Antibody Fv variants against a DUF3006 domain-containing protein

Target, a DUF3006 domain-containing protein from the Bacteroidota/Chlorobiota group: MRLTDMEIGETYVATRSFHDDNGTLVLVGDHFTLEKIAPSGGTFAMAFEEETLYLDEERQSEIVEHVDRFLRLA

Starting Fv, with the heavy chain (HC) and light chain (LC) each numbered sequentially: VH: EVQLVQSGAEVKKPGSSVKVSCKASGYTFKYDVVSWVRQAPGQGLEWMGEIITIFGIAYYAQKFQGRVTITADESTSTAYMELSSLRSEDTAVYYCARFRPRLHAFMYWGQGTLVTVSS VL: NFMLTQPHSVSESPGKTVTISCTRSSGSIISLYVQWYQQRPGSAPTTVIYRDSNRPSGVPDRFSGSIDSSSNSASLTISGLKTEDEADYYCQSYDLSAEEWVFGGGTKLTVL

Folding the sequences together gives this model.
Amino acid sequence: MRLTDMEIGETYVATRSFHDDNGTLVLVGDHFTLEKIAPSGGTFAMAFEEETLYLDEERQSEIVEHVDRFLRLA
Amino acid sequence: EVQLVQSGAEVKKPGSSVKVSCKASGYTFKYDVVSWVRQAPGQGLEWMGEIITIFGIAYYAQKFQGRVTITADESTSTAYMELSSLRSEDTAVYYCARFRPRLHAFMYWGQGTLVTVSS
Amino acid sequence: NFMLTQPHSVSESPGKTVTISCTRSSGSIISLYVQWYQQRPGSAPTTVIYRDSNRPSGVPDRFSGSIDSSSNSASLTISGLKTEDEADYYCQSYDLSAEEWVFGGGTKLTVL
Repeated sequence: MRLTDMEIGETYVATRSFHDDNGTLVLVGDHFTLEKIAPSGGTFAMAFEEETLYLDEERQSEIVEHVDRFLRLA
Repeated sequence: EVQLVQSGAEVKKPGSSVKVSCKASGYTFKYDVVSWVRQAPGQGLEWMGEIITIFGIAYYAQKFQGRVTITADESTSTAYMELSSLRSEDTAVYYCARFRPRLHAFMYWGQGTLVTVSS
Repeated sequence: NFMLTQPHSVSESPGKTVTISCTRSSGSIISLYVQWYQQRPGSAPTTVIYRDSNRPSGVPDRFSGSIDSSSNSASLTISGLKTEDEADYYCQSYDLSAEEWVFGGGTKLTVL
């Protein structure tokens, strides 16, 4: 499941810990409600109610291409 | 008021198992992470594992992999930790703690459960 | 995998300031946040610092946390020491590669 397949308005829970492209650490069990996905030059800004995460298609390719391994629909 | 109330002290023989309960109240259990931490007499704190309560997905420290099982029952707001193949070095106080992922911290702790393993 | 090393014990007089160190054995201390817990005898631990330097509600501002990247260590500083501060103190951080929480060995603070 590619991150662009995530459903706007839904809450996701982290099932693995990871860093975003800015070094923000997401820990197992944290939750996020998705408001928007904004692409910009190979980077996605994932705007959640709680914060924004930034994922690069190359540097975070596993997360971008297999988001279901990291974030699970609640 | 946030509370974690654990089951009472237990005395066990080597080779047996123990299951400790941790009942949560005063907060929403749904998006919770419950961790288990033990402390042998006169020793430091040792993380054993945790559970994401909404999915029932547990994570274990490598040292305990294969001997520990962590579960949760949302209907009773209760987490459980079962440790099998008990040895004398498993004698410890076992704590449950509510982990707050956004804070990176174990913010609320149960009162602890003494498990004594003796022959 | 890394260890967090703390002094076994520290002591200081009431009204004075004490600093408890927490040194990371491998990898950088700044890569993951450091937490601090207080444990009085016979009691469960309580959080006094989270995410390096933040105090939970109800923790007095005389408790402070800091990071020193040059020594690869975190510090808990307690100013205006009171006799009720006599406790064991543990630092804690996350090992991302092992996916495990790591506690320091603990420091016994005596207030004389």

All structures and effects described here were predicted by a model, and none was checked by experiment.

1. With HC Tyr59 to Leu, in CDR-H2, predicted affinity fell. The tyrosine had rested against target Val28 and hydrogen-bonded to the backbone of target Thr15. Leucine kept the Val28 contact but had no hydroxyl for the bond, which probably explains the drop. A new salt bridge between HC Arg102 and target Glu50 did not compensate, and the starting design remained the parent.

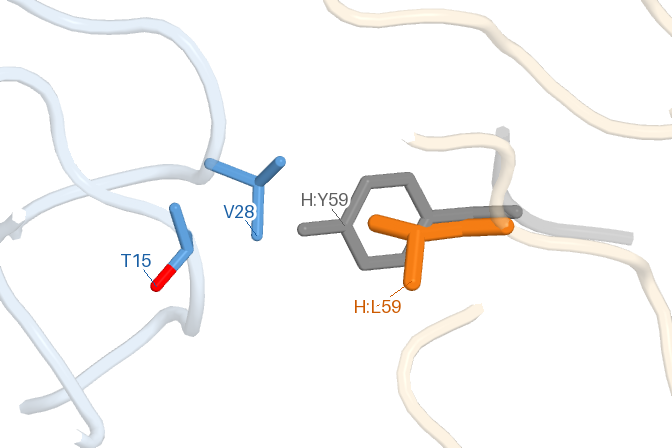
HC Tyr59 to Leu, with the old side chain in gray, the new one in orange, and target Thr15 and Val28 in blue. Throughout, dashed lines are the polar contacts of just the one model drawn; the text goes by what most predictions agree on, which may be fewer bonds.

2. With HC Phe99 to Tyr, in CDR-H3, predicted affinity rose. The ring still lay against target Leu27, and now also touched and hydrogen-bonded to target Asp30. Nearby, HC Pro101 shifted onto target His31, while HC Arg102 traded its salt bridge with Asp30 for a backbone hydrogen bond and reached target Phe32. The added hydroxyl likely gave the acidic residue a well-placed donor. This variant became the parent.

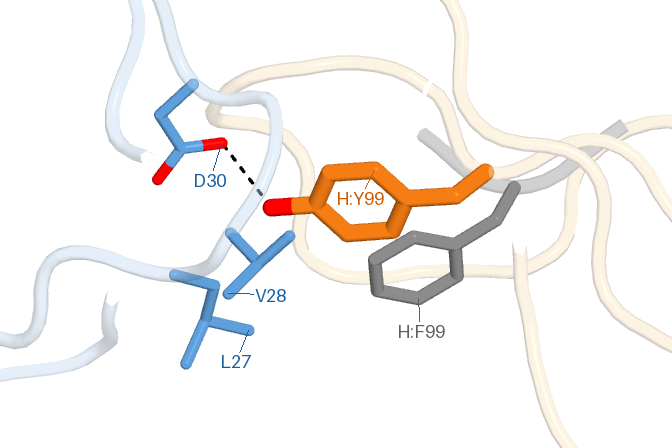
HC Phe99 to Tyr, beside target Leu27, Val28 and Asp30.

3. LC Tyr94 to Gly, in CDR-L3, made predicted affinity fall sharply. The tyrosine had covered target loop residues Ser17 and Leu27, whereas glycine made no lasting contact. HC Tyr99 also lost its hold on target Asp30, suggesting that the LC ring helped position the neighbouring HC loop as well as burying target surface.

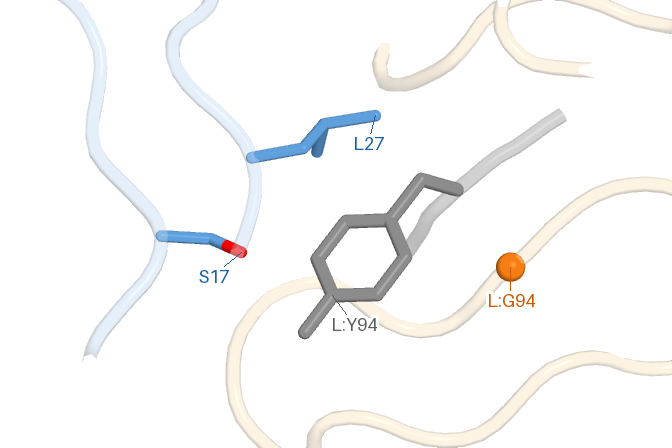
LC Tyr94 to Gly, with target Ser17 and Leu27.

4. After HC Pro101 to Leu, in CDR-H3, predicted affinity fell. Both residues touched target His31, but their surroundings differed: HC Tyr99 no longer packed against target Leu27 and Asp30, and HC Arg102 lost its backbone bond to Asp30, although other hydrogen bonds formed. The rigid proline may have held the loop in a more favorable shape.

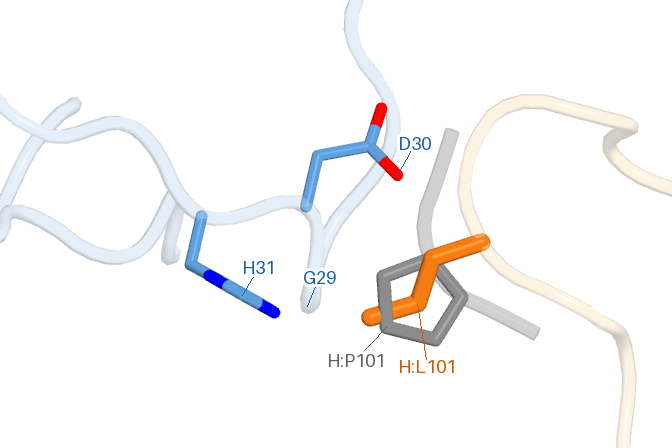
HC Pro101 to Leu, near target Gly29, Asp30 and His31.

5. HC Ile52 to Tyr, in CDR-H2, brought a steep fall in predicted affinity. Isoleucine had nestled against target Thr15 and Val28. The variant could not be placed reliably on the target, so its contacts were unknown; one plausible reading is that the aromatic ring was too large for this space.

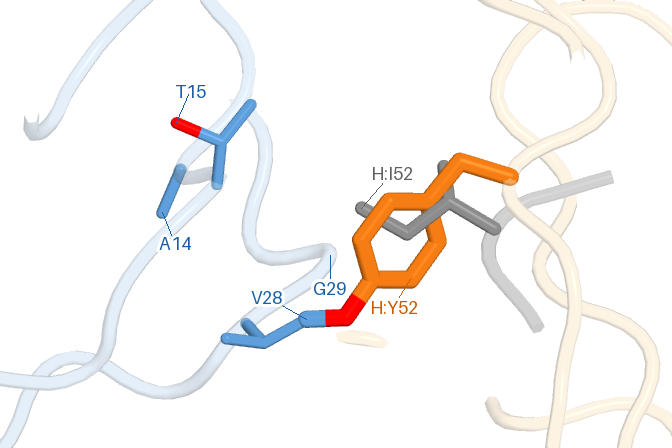
HC Ile52 to Tyr, with target Ala14, Thr15, Val28 and Gly29.

6. Changing HC His104 to Trp, in CDR-H3, lowered predicted affinity. Both side chains lay against target Leu25 and Leu27, but tryptophan hydrogen-bonded to target Asp30 where histidine had bonded to the Leu25 backbone. HC Tyr99 and Arg102 each lost contacts with Asp30, so the larger ring may have crowded its neighbours.

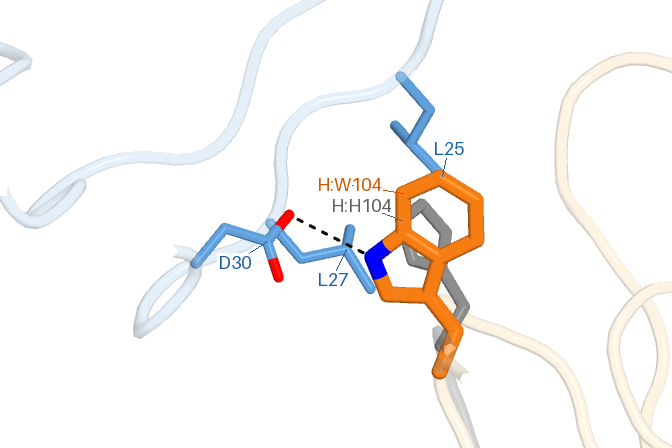
HC His104 to Trp, beside target Leu25, Leu27 and Asp30.

7. HC Arg102 to Lys, in CDR-H3, left predicted affinity about the same. Lysine preserved the hydrogen bonds to target Asp30 and the His31 backbone, stayed against target Phe32, and formed a salt bridge with target Glu50. Some packing on Asp30 was lost, as was the HC His104 bond to target Leu25. Either long, positive side chain seemed to suit this acidic patch, and the parent kept arginine.

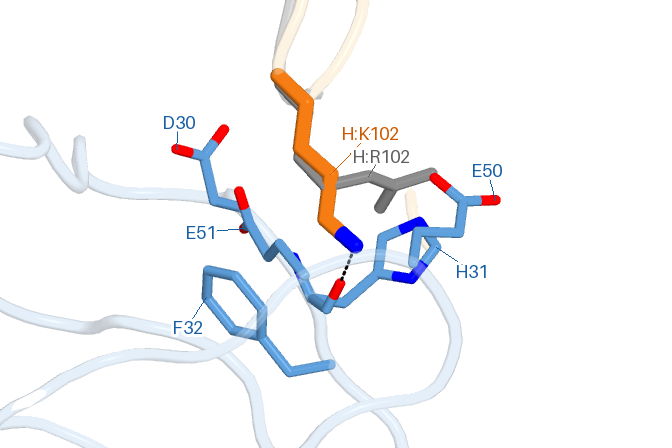
HC Arg102 to Lys, among target Asp30, His31, Phe32, Glu50 and Glu51.

8. With LC Ser31 to Gln, in CDR-L1, predicted affinity held steady. Each residue hydrogen-bonded to target His19 through its own backbone, an interaction that needs no particular side chain. The edit was not carried forward.

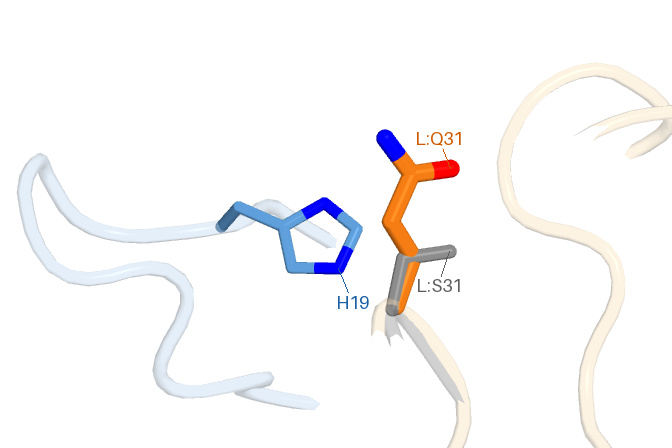
LC Ser31 to Gln, next to target His19.

9. LC Ser31 to Phe made no appreciable difference to predicted affinity. Phenylalanine only grazed target His19, and the backbone hydrogen bond was gone. Together with the glutamine variant, this suggested that neither the side chain nor that bond contributed much. Serine stayed.

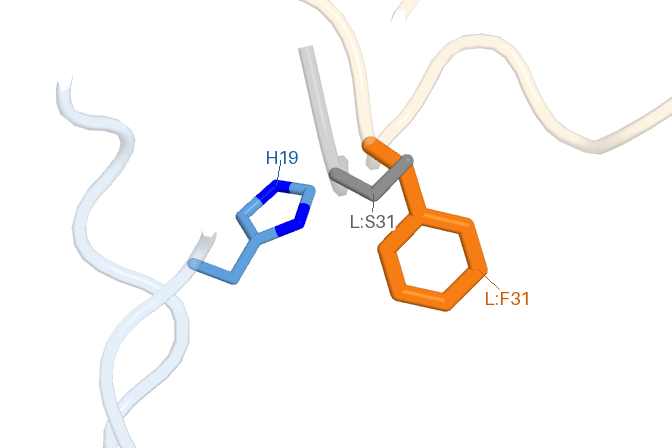
LC Ser31 to Phe, next to target His19.

10. For LC Leu96 to Tyr, in CDR-L3, predicted affinity fell below that of the parent. Leucine had fitted against target Ser17, Phe18, His19 and Leu25. Tyrosine reached target Leu27 but left Phe18, and LC Ser31 lost its bond to His19. Since that bond had appeared dispensable, a poorer fit of the long, flat ring was the likelier cause.

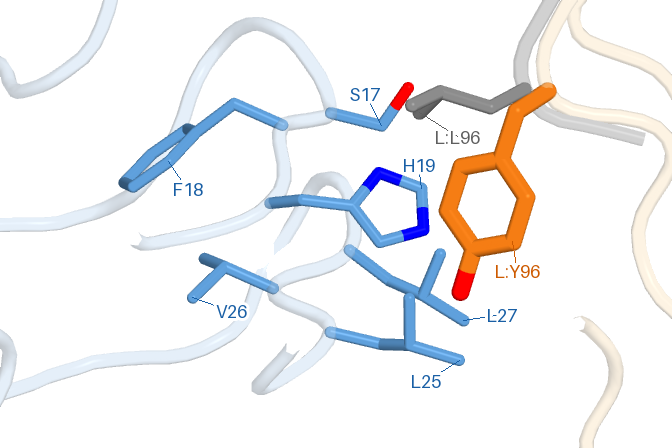
LC Leu96 to Tyr, with target Ser17, Phe18, His19, Leu25 and Leu27.

11. After HC Tyr31 to Gln, in CDR-H1, predicted affinity was essentially unchanged. Tyrosine had spread across target strand residues Thr11, Val13 and His31 and the terminal Ala74, while glutamine merely brushed His31. That broad contact apparently added little, for reasons the contacts did not reveal. The parent kept tyrosine.

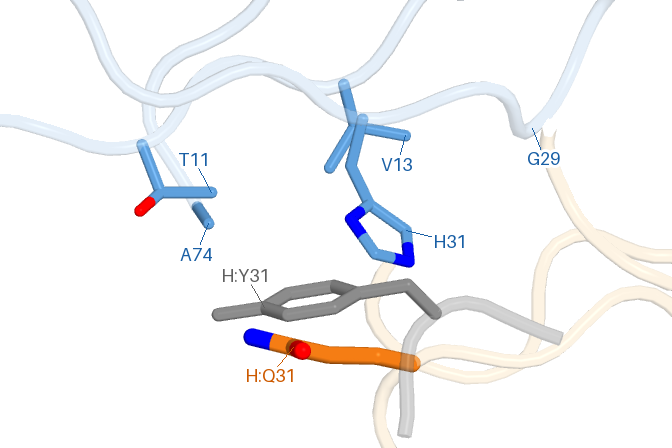
HC Tyr31 to Gln, near target Thr11, Val13, His31 and Ala74.

12. LC Ser97 to Phe, in CDR-L3, left predicted affinity level with the parent. Neither residue engaged the target consistently, so the added hydrophobic surface presumably had nothing there to bury itself against. The edit was not kept.

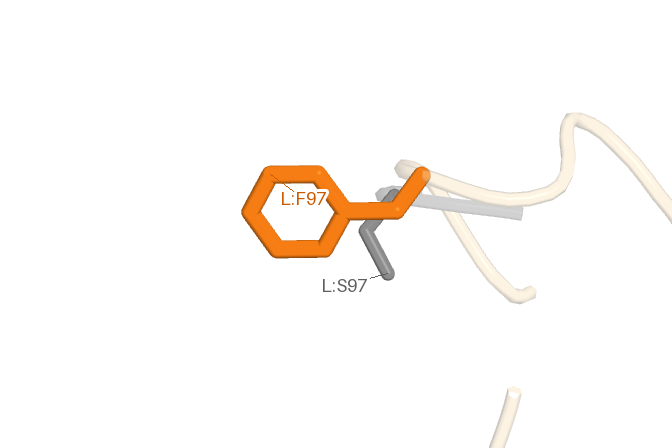
LC Ser97 to Phe, with no target residue near enough to be drawn.

13. With HC Phe55 to Ser, in CDR-H2, predicted affinity fell sharply. The phenyl ring had covered a patch formed by target Val13, Thr15, Arg72 and Ala74, and the small, polar serine made no stable contact with it. HC Arg102 and His104 also lost their hydrogen bonds to the target backbone. The ring appeared to anchor this side of the interface.

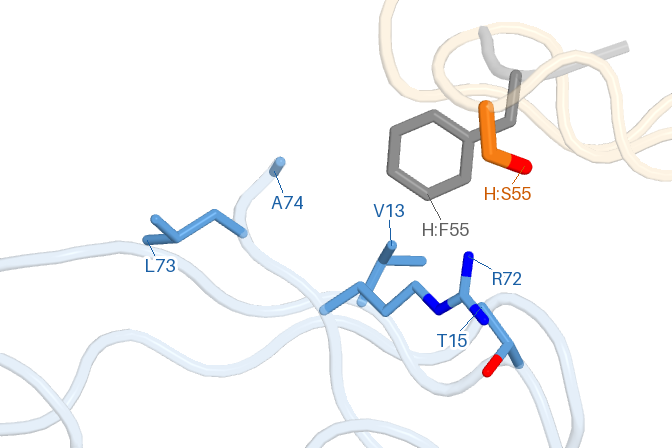
HC Phe55 to Ser, facing target Val13, Thr15, Arg72 and Ala74.

14. LC Tyr33 to Trp, in CDR-L1, produced a fall in predicted affinity. Either ring touched target Leu25, but with tryptophan present, HC His104 switched its hydrogen bond from the Leu25 backbone to target Asp30. HC Tyr99 lost its packing against Asp30, and LC Leu96 left target His19. The extra bulk probably acted by displacing neighbours.

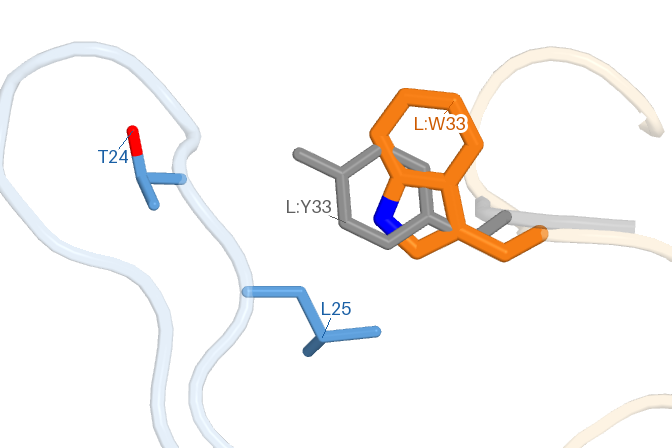
LC Tyr33 to Trp, beside target Thr24 and Leu25.

15. On changing HC Tyr59 to Val, predicted affinity fell. The short valine kept neither the hydrogen bond to the target Thr15 backbone nor the contact with target Val28, and a new salt bridge from LC Glu99 to target Arg16 did not make up the loss. As with leucine, the result pointed to a need for tyrosine's reach and hydroxyl.

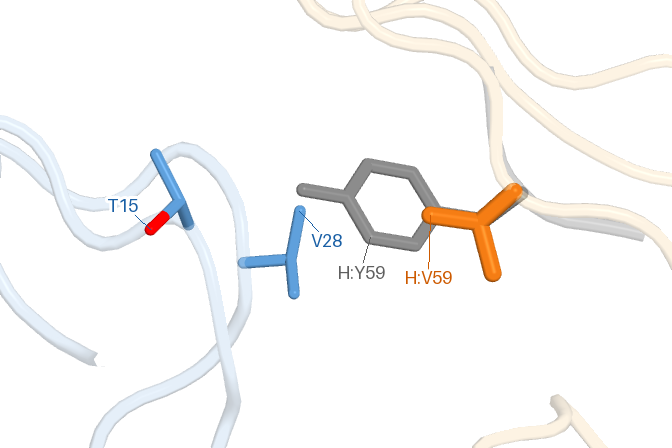
HC Tyr59 to Val, with target Thr15 and Val28.

16. HC Tyr31 to Asn scarcely moved predicted affinity. Asparagine made only glancing contact with target Val13, His31 and Ala74, where tyrosine had packed, and did not reach target Thr11. Like glutamine, it indicated that a smaller polar residue was tolerated here. The parent was unchanged.

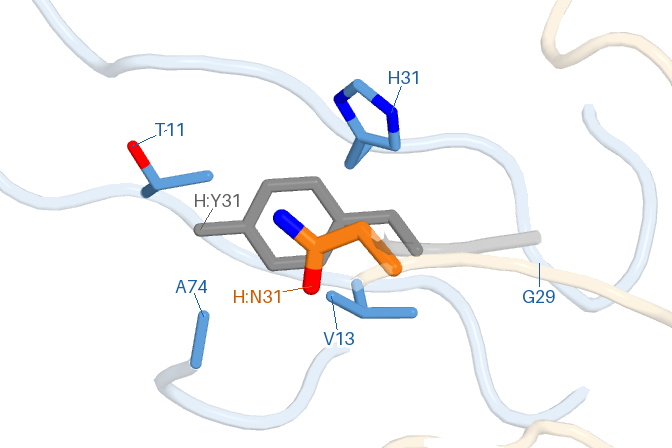
HC Tyr31 to Asn, near target Thr11, Val13, His31 and Ala74.

17. HC Phe55 to Ile lowered predicted affinity. Isoleucine held on to target Val13 but lost target Thr15, Arg72 and Ala74, and new bonds from LC Glu99 to target Arg16 and Ser17 did not offset this. The fall was smaller than with serine, consistent with a hydrophobic side chain doing part of the job and a broad ring covering the patch more fully.

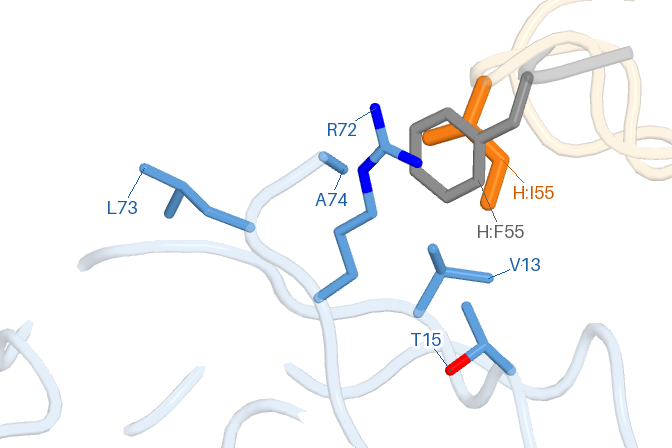
HC Phe55 to Ile, facing target Val13, Thr15, Arg72 and Ala74.

18. After HC Ile52 to Leu, predicted affinity rose. Leucine kept the contacts with target Thr15 and Val28 and extended to target Val13. HC Ile57 and Tyr59 closed onto Thr15, and LC Glu99 paired with target Arg16, although some HC packing on target Thr11, Gly29 and Ala74 was lost. Branching farther from the backbone seemingly improved the fit without the bulk of tyrosine. This edit was kept.

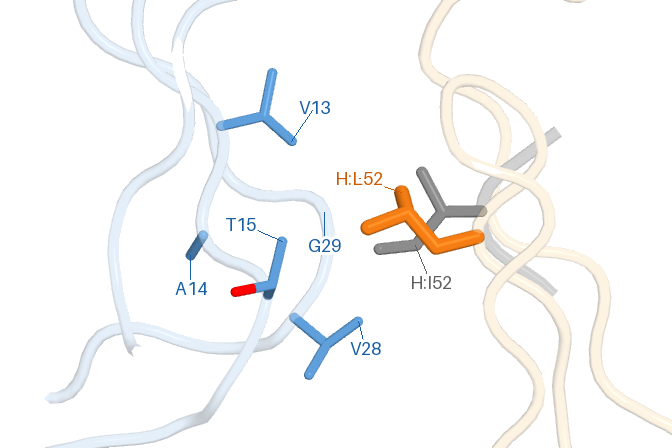
HC Ile52 to Leu, with target Val13, Thr15 and Val28.

The best design was variant 18, which combined HC Phe99 to Tyr with HC Ile52 to Leu. Its predicted affinity was far above that of the starting Fv, and its interface was modelled with confidence.

Final Fv: VH: EVQLVQSGAEVKKPGSSVKVSCKASGYTFKYDVVSWVRQAPGQGLEWMGEILTIFGIAYYAQKFQGRVTITADESTSTAYMELSSLRSEDTAVYYCARYRPRLHAFMYWGQGTLVTVSS VL: NFMLTQPHSVSESPGKTVTISCTRSSGSIISLYVQWYQQRPGSAPTTVIYRDSNRPSGVPDRFSGSIDSSSNSASLTISGLKTEDEADYYCQSYDLSAEEWVFGGGTKLTVL

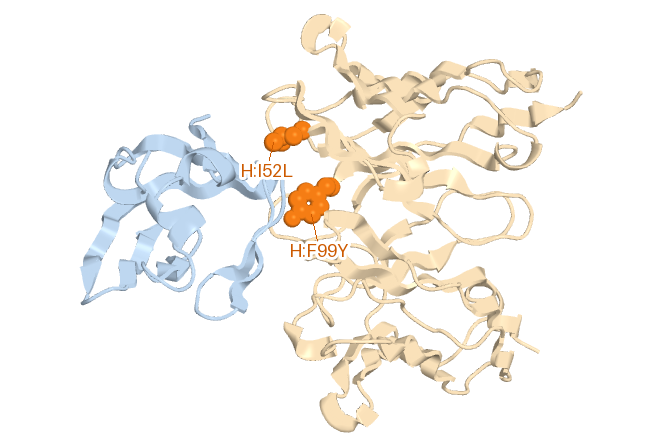
The whole final complex, with the target in pale blue, the Fv in pale orange, and the changed side chains, HC Leu52 and Tyr99, as orange spheres.

On this target, the predictions favored close packing supported by well-placed hydroxyl groups. In CDR-H2, the surface around target Val13, Thr15, Val28 and Arg72 was best served by leucine at HC 52, a broad phenyl ring at HC 55, and a tyrosine at HC 59 that could reach the Thr15 backbone. In CDR-H3, they favored tyrosine at HC 99 to span target Leu27 and Asp30, proline at HC 101, a long positive side chain at HC 102, and the compact histidine at HC 104. On the LC side, Tyr94 against target Ser17 and Leu27 appeared central, with LC Leu96 and Tyr33 covering target Leu25.

The predictions most strongly disfavored stripping HC Phe55 or LC Tyr94 down to a small residue, or putting an aromatic ring at HC 52. They also went against aliphatic replacements at HC 55 and 59, and against larger side chains at HC 101, HC 104, LC 33 and LC 96, where contact with the target survived but neighbouring interactions were disturbed. HC 31, LC 31 and LC 97 tolerated the edits tried, with no predicted gain or loss in affinity.